# Nanobody substitutions against ribosomal protein uL14

The target is large ribosomal subunit protein uL14 from *Elusimicrobium minutum*.

Target sequence: MIQLRSIINVADNSGARKVQCFKVRGGHHRDIATLGDVIMCSVRDAIPTSSIKKGDVVRAVVVRVAREKRRKDGSYIRFDENAVCIINENGEPKGTRVFGPIARELRDKNFLKIISLAPEVI

Starting nanobody, numbered sequentially rather than by an antibody scheme: QLQLVESGGGLVQAGGSLRLSCTASGSADLMGWFRQGPGKEREFVAVIDVDNGNTYYVDSVKGRFTISRDNAKNTLYLQMNSLKSEDTAVYYCAAFVFYDRLIKSYWGKGTRVTVSS

Here is the predicted structure of the unmutated complex.
Amino acid sequence: MIQLRSIINVADNSGARKVQCFKVRGGHHRDIATLGDVIMCSVRDAIPTSSIKKGDVVRAVVVRVAREKRRKDGSYIRFDENAVCIINENGEPKGTRVFGPIARELRDKNFLKIISLAPEVI
Amino acid sequence: QLQLVESGGGLVQAGGSLRLSCTASGSADLMGWFRQGPGKEREFVAVIDVDNGNTYYVDSVKGRFTISRDNAKNTLYLQMNSLKSEDTAVYYCAAFVFYDRLIKSYWGKGTRVTVSS
């Protein structure tokens, strides 16, 4: 799970490399985001020639979490890291490639383009 | 649908202060200020989480600017102190609303701030 103020790796080629989460969707876990959640972030690190710059505010979707998440079939999923992909306000990826595996929960949340760009969905 | 109206811009001497206001027609999950200087792209200034009041600032304004909100009036403020010429910009109020898997943004028309030497 991703907490507010967490610094998170970007798993795409959008130009952002690290972001810091400052807003998650409301509810019981107001300061926690998990797989398939959309969040608002500030860019903490970016490729110097990118249209995305340090300090920019971006939307992102959580594609990997380092903490175990229980699935409906009773199985668990955990990744080596927390990671996000950068999206526009329509939920479309800003990048053209996704690096590393992403959670299949993104298919359930209808992030089909991100799924198609990922090398592996688990 | 969500409408944002900024006010409080104007001409001020370097080192001076201004307070910007933004009245919103409805609820948002996150509200903030962005600015666009002459010949520059729009940049982030400050945001406030409407639910818990947490704030975040771009580094260049930390300690000088304070974002706040009056929940009863549905009004967002930006208190700008120790103004510098590089703060000259059109300042935009923004609101962000979480839907299922989307975050929609709404923007005001902006208010001009000019900092003279």
């Amino acid at each position: 799970m991703i907490q507010l103020r967490s610094i998170i790796n970007v798993a795409d080629n959008s130009g952002a490399r690290k972001v810091q989460c400052f807003k998650v969707r409301g509810g019981h876990h107001r300061d926690i985001a998990t797989l398939g959640d959309v969040i608002m972030c500030s860019v903490r690190d970016a490729i110097p020639t990118s249209s995305i710059k340090k300090g920019d505010v971006v939307r992102a979707v959580v594609v990997r979490v380092a903490r175990e998440k229980r699935r409906k079939d009773g199985s668990y999923i955990r990744f080596d890291e927390n990671a996000v992909c950068i999206i526009n306000e329509n939920g479309e990826p800003k990048g053209t490639r996704v690096f590393g595996p992403i959670a299949r929960e993104l298919r359930d949340k209808n992030f089909l383009k991100i799924i198609s760009l990922a090398p592996e969905v688990i | 649908q969500l409408q944002l109206v900024e006010s409080g811009g104007g001409l001020v001497q370097a080192g001076g202060s201004l307070r910007l206001s933004c009245t919103a027609s409805g609820s948002a999950d996150l509200m903030g200020w962005f600015r666009q200087g002459p010949g520059k792209e729009r940049e982030f200034v400050a945001v406030i989480d409407v639910d818990n009041g947490n704030t975040y600032y771009v580094d260049s304004v930390k300690g000088r600017f304070t974002i706040s909100r009056d929940n009863a009036k549905n009004t967002l403020y930006l208190q700008m102190n120790s103004l510098k010429s590089e703060d000259t910009a059109v300042y935009y109020c923004a609101a962000f609303v979480f839907y299922d898997r989307l975050i929609k943004s709404y923007w005001g028309k902006g208010t001009r701030v000019t900092v003279s030497s």

Every structure and effect described here comes from computational prediction, not measurement.

## Trial 1: R101→S

With R101→S, predicted binding is weaker than for the starting design, which remains the current lead. The arginine hydrogen-bonds to the backbone of target K109 and rests against target N110 and F111. Serine keeps only the F111 contact, and the salt bridge from binder D100 to target R25 also disappears, so the cost may extend beyond one side chain.

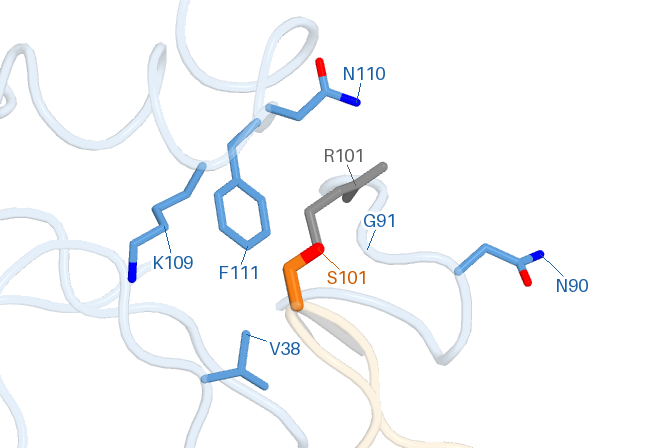
R101→S, with the old side chain gray, the new one orange and target residues, including K109, N110 and F111, blue. The close-ups each come from a single predicted structure, whose polar contacts are dashed; a bond that most other predictions lack is treated as absent in the text.

## Trial 2: L102→F

L102→F leaves computed binding about the same and is not kept. Either side chain lies against target N90, and the ring finds no additional partner. The hydrogen bond from binder K104 to target N90 is lost without evident net cost.

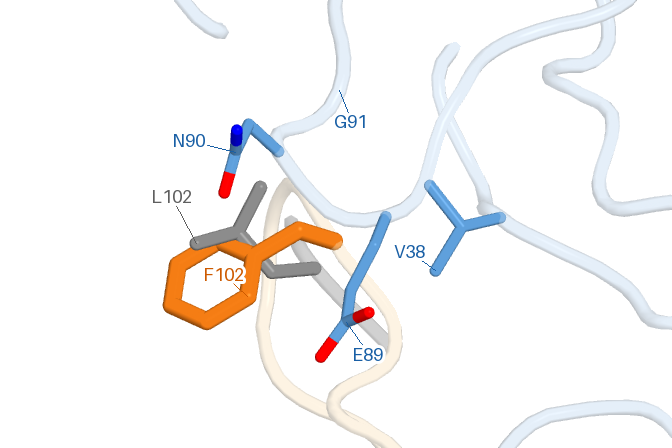
L102→F beside target V38, E89, N90 and G91.

## Trial 3: L30→V + F96→Y + F98→W + I103→L

The combination L30→V + F96→Y + F98→W + I103→L outperforms the start in silico and becomes the current lead. Binder Y96 keeps the contact with target M40 and adds target R59. The other three positions lose some packing, although binder L103 retains the backbone hydrogen bond to R59. Tyrosine is a plausible partner for arginine, but no single substitution can take the credit.

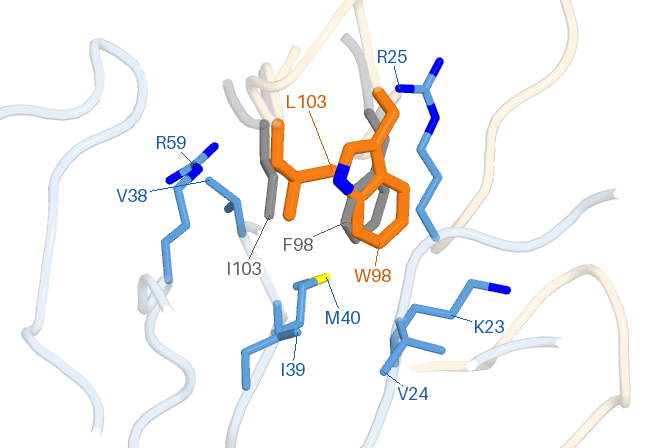
F98→W and I103→L among target K23, R25, V38, M40 and R59.

## Trial 4: Y96→F + W98→F + R101→P + K104→Y

Y96→F + W98→F + R101→P + K104→Y is predicted to bind far worse than the current lead and is set aside. The binder's placement is too uncertain to read contacts. Proline may distort the loop, and replacing binder K104 removes a hydrogen-bond partner of target E89 and N90, but the four effects cannot be separated.

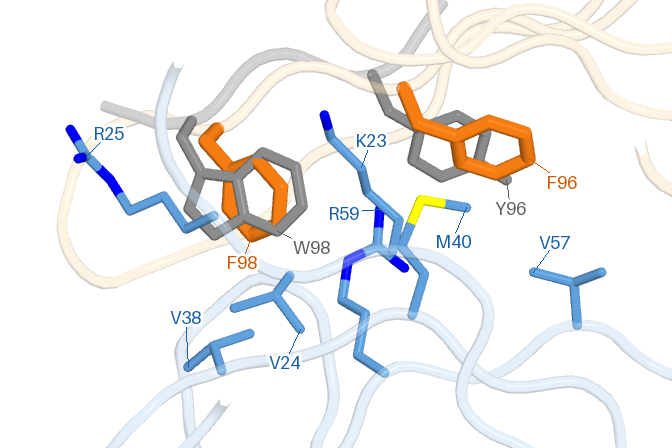
W98→F and Y96→F with target K23, R25, M40 and R59.

## Trial 5: D49→Q

Computed binding goes down sharply with D49→Q, so the aspartate stays. Binder D49 forms a salt bridge with target K23, which neutral glutamine cannot reproduce. No reliable complex emerges, but the result suggests that the negative charge matters.

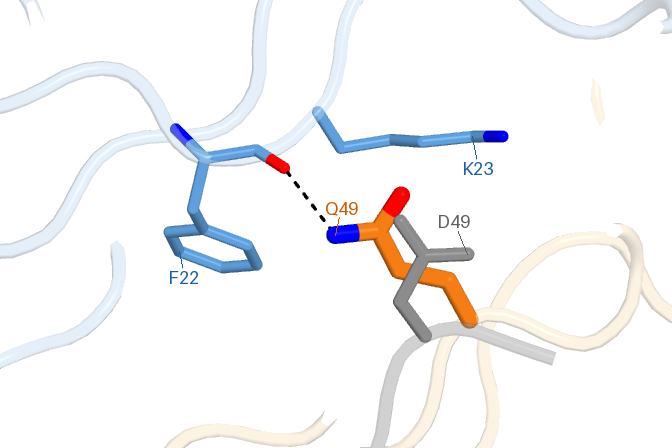
D49→Q next to target F22 and K23.

## Trial 6: W98→F

W98→F makes predicted binding stronger and is carried forward. Both rings sit against target K23, V24 and R25, while binder L102 gains a contact with target F111. The smaller ring may let this version of the loop settle better. The reversal also suggests that the gain in trial 3 comes from the other three substitutions.

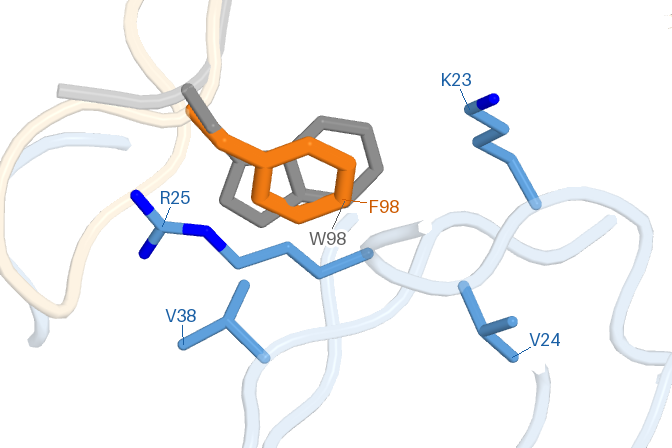
W98→F with target K23, V24, R25 and V38.

## Trial 7: D100→G

By the model, D100→G is about as likely to bind as the current lead, which stays. Binder residue 100 hydrogen-bonds to target R25 through its backbone, so glycine makes the same bond without a side chain.

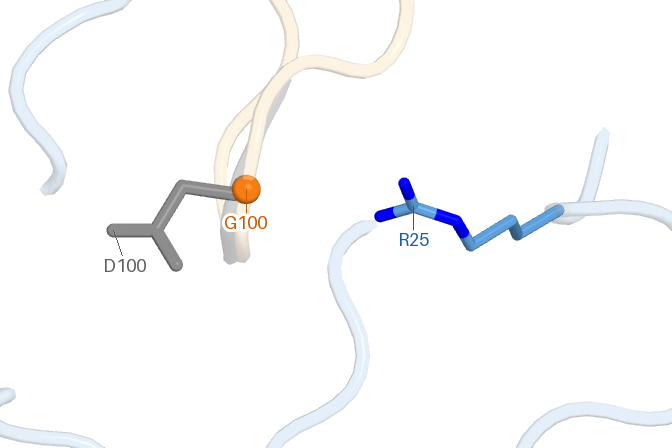
D100→G beside target R25.

## Trial 8: D29→Y

D29→Y underperforms by a wide margin in silico and is dropped. Binder D29 only grazes target K23, and the variant has no dependable placement, so contacts do not explain the loss. Removing an acid near a basic patch or adding bulk could be responsible.

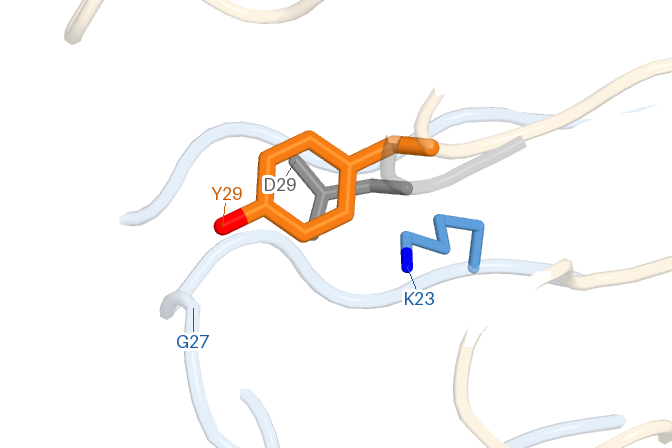
D29→Y near target K23 and G27.

## Trial 9: R101→T

Predicted binding is essentially unchanged by R101→T, and the current lead keeps arginine. Threonine gives up the hydrogen bond to the backbone of target K109 and only brushes the surface, while binder Y56 gains a hydrogen bond to target R5. Arginine thus appears dispensable here, despite the cost of serine in the starting design.

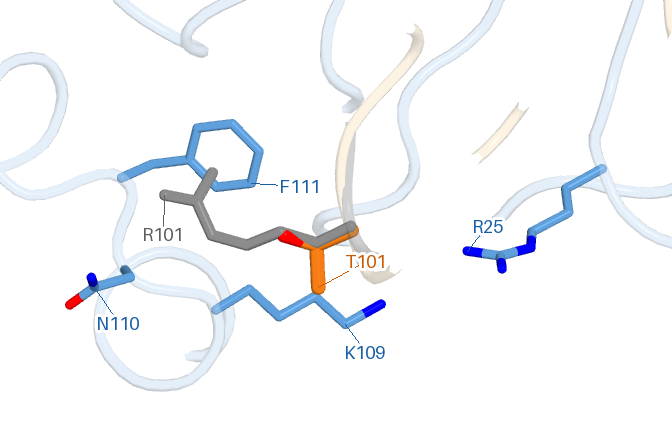
R101→T with target R25, K109, N110 and F111.

## Trial 10: Y99→E

Computed binding goes up slightly with Y99→E, which joins the current lead. The tyrosine has no consistent target contact, and glutamate only just reaches target R25. Attraction to that arginine may help. Binder F34 also gains a contact with target V57, but three hydrogen bonds vanish elsewhere, so the contacts give no clear explanation.

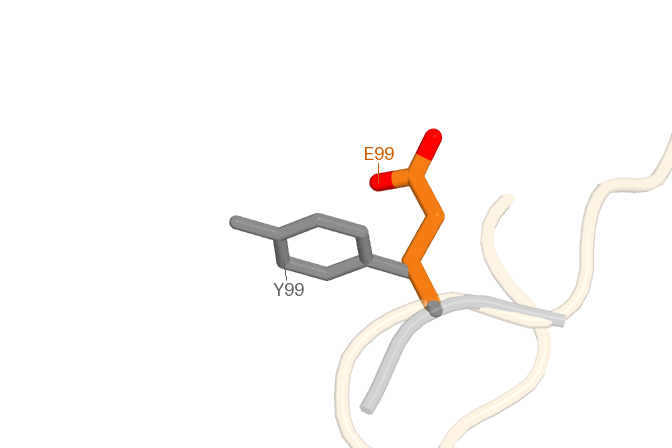
Y99→E, with no target residue close enough to be drawn.

## Trial 11: F98→W

F98→W performs on a par with the current lead in silico and is not adopted. Tryptophan covers the same stretch, target K23 to R25, and adds a hydrogen bond to the backbone of target V38. Two hydrogen bonds return elsewhere, yet bring no net gain. Taken with trial 6, this suggests that phenylalanine's advantage depends on its neighbours.

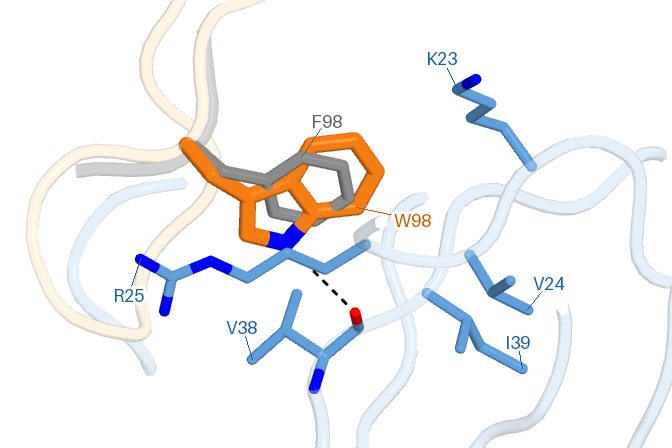
F98→W among target K23, V24, R25, V38 and I39.

## Trial 12: D29→H + N52→L + F98→I + S105→M

D29→H + N52→L + F98→I + S105→M is far less likely to bind, by the model, and is discarded. The binder loses the ring that lies on target K23 to R25, along with the serine that hydrogen-bonds to target R59 and E89. Either loss could matter, but four substitutions and an unreliable structure leave the cause open.

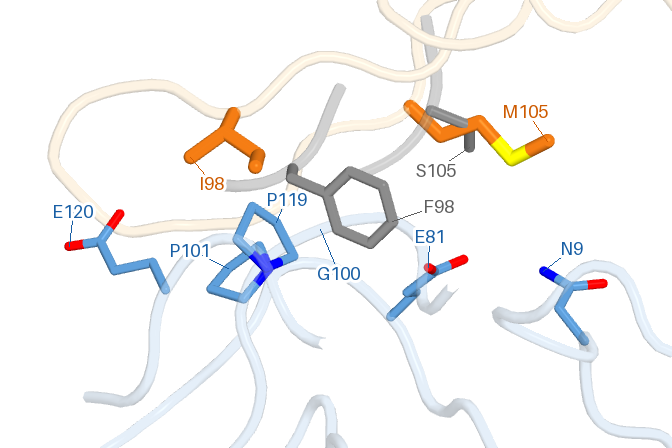
F98→I and S105→M, with the old binder overlaid on the new pose near target N9, E81, P101 and E120.

## Trial 13: F98→V

Predicted binding is much weaker with F98→V, so phenylalanine stays. The variant cannot be positioned with confidence. A short, branched valine probably cannot span target K23, V24 and R25 as both aromatic residues do.

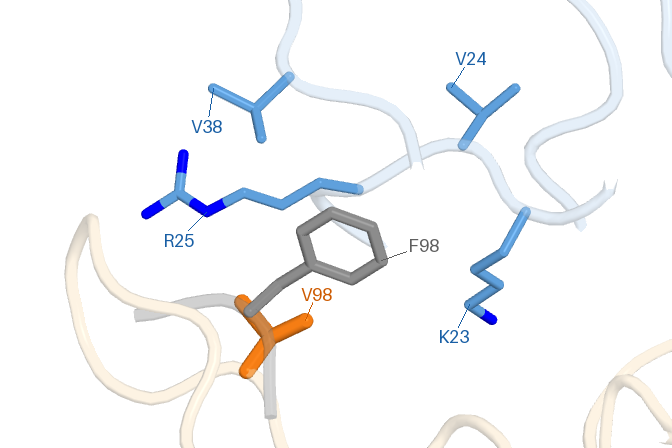
F98→V with target K23, V24, R25 and V38.

## Trial 14: V30→W

V30→W is predicted to bind far worse and is not kept. Binder V30 nestles against target F22, K23 and M40, a site that also accepts leucine. Tryptophan is probably too large for it, although the resulting complex is too uncertain to show a clash.

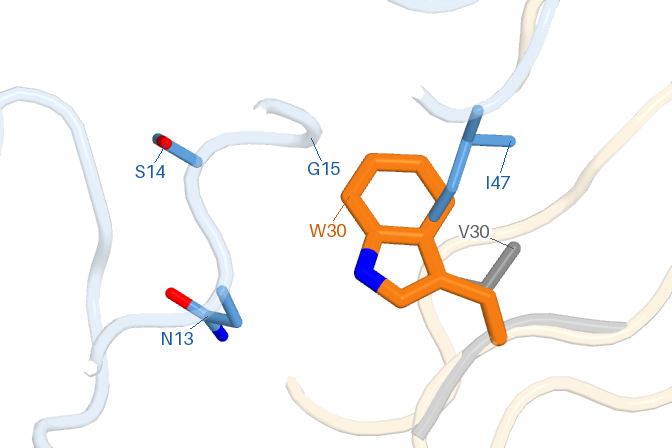
V30→W, with the old binder overlaid on the new pose near target N13, S14, G15 and I47.

## Trial 15: D100→G

Made this time beside binder E99, D100→G is predicted to bind better and enters the current lead. The aspartate now has no stable target contact, and glycine restores the backbone hydrogen bond to target R25. In trial 7 that bond was already present. Added flexibility, or relief of repulsion between adjacent acids, may explain why the same substitution now helps.

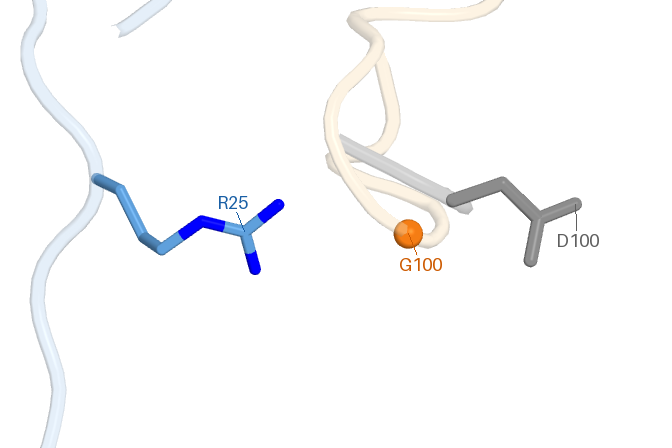
D100→G with target R25.

## Trial 16: V47→F + I48→W + L103→Y + S105→Y

With V47→F + I48→W + L103→Y + S105→Y, computed binding goes down steeply, and the current lead stands. Before the change, binder V47 touches target F22, while binder L103 and S105 engage target R59. Four larger rings may overcrowd the interface or disturb the nanobody's fold, but there is no trustworthy structure to single one out.

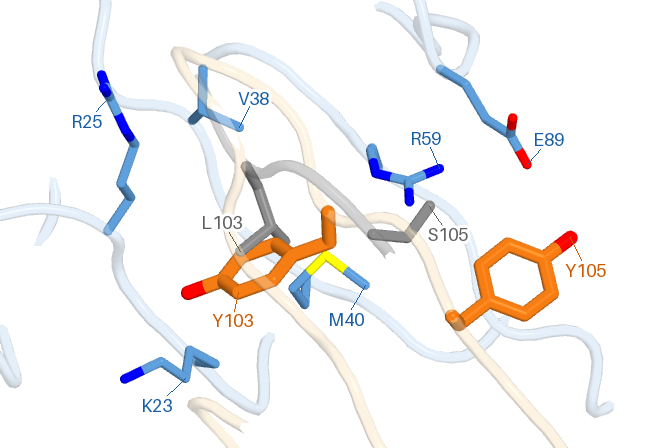
L103→Y and S105→Y among target V38, M40, R59 and E89.

## Trial 17: Y96→V

Y96→V greatly underperforms the current lead in silico and is rejected. Binder Y96 lies against target M40 and R59, whereas the valine variant has no well-defined binding mode. Phenylalanine also reaches M40, which suggests that this position needs the reach of a ring.

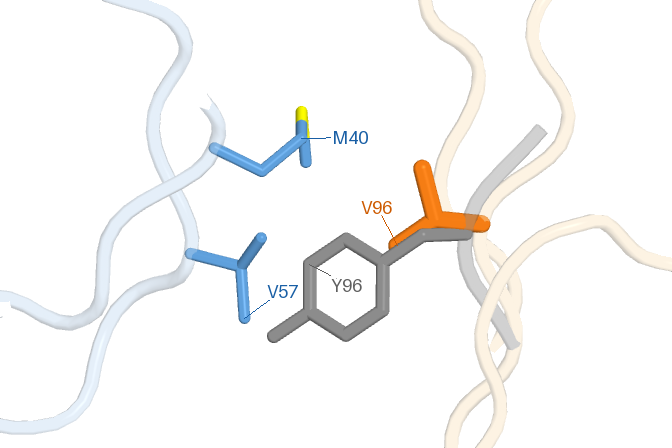
Y96→V, with the old binder overlaid on the new pose near target M40 and V57.

## Trial 18: K104→E

By the model, K104→E makes the nanobody much less likely to bind, so lysine stays. Binder K104 hydrogen-bonds to target N90, next to the acidic target E89. Repulsion between two glutamates is a reasonable inference, though the variant's contacts cannot be reliably assigned.

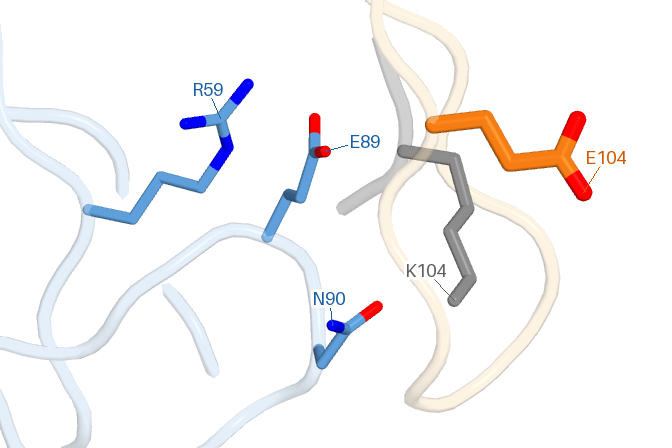
K104→E beside target R59, E89 and N90.

## Trial 19: L103→W

L103→W gives weaker predicted binding, and leucine is retained. Tryptophan preserves the contacts with target M40 and R59, reaches further residues including target K23 and R25, and hydrogen-bonds to the backbone of target V38. However, binder V30, D49 and Y56 lose contact with target M40, F22 and S42, respectively. The large ring seems to gain its contacts by shifting the rest of the binder.

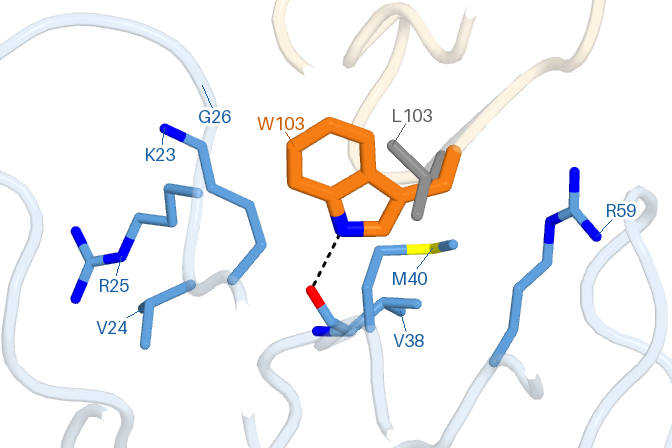
L103→W among target K23, R25, V38, M40 and R59.

## What the predictions favor against uL14

The best design overall comes from trial 15 and carries L30→V + F96→Y + Y99→E + D100→G + I103→L. Its predicted binding is far stronger than that of the start, and its interface is modelled with confidence.

Final sequence: QLQLVESGGGLVQAGGSLRLSCTASGSADVMGWFRQGPGKEREFVAVIDVDNGNTYYVDSVKGRFTISRDNAKNTLYLQMNSLKSEDTAVYYCAAYVFEGRLLKSYWGKGTRVTVSS

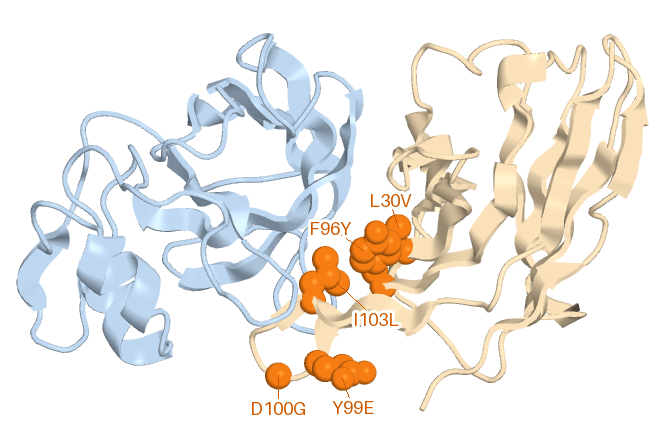
The whole final complex, with the target pale blue, the binder pale orange and side chains that differ from the start as orange spheres.

The predictions favor closely fitted hydrophobic packing around target F22, M40 and V57. On the binder, this means modest aliphatic side chains at 30 and 103 and aromatic rings at 96 and 98, supported by F34, F44, V47 and Y56. At 98, phenylalanine matches or beats tryptophan.

Around this core, they favor complementary polar groups. Binder D49 and D51 pair with target K23, binder K104 meets target N90, and binder S105 hydrogen-bonds to target R59 and E89. Binder D29 is worth keeping despite its marginal contact. Glutamate at binder 99 helps slightly, and glycine at 100 is then preferred, presenting its backbone to target R25. Binder positions 101 and 102 tolerate some change.

The substitutions to avoid, by these predictions, are tryptophan at binder 30 or 103, valine at 96 or 98, tyrosine at 29, loss of the charge at 49 and charge reversal at 104. Extra contacts at one position are a poor guide unless the rest of the interface stays seated.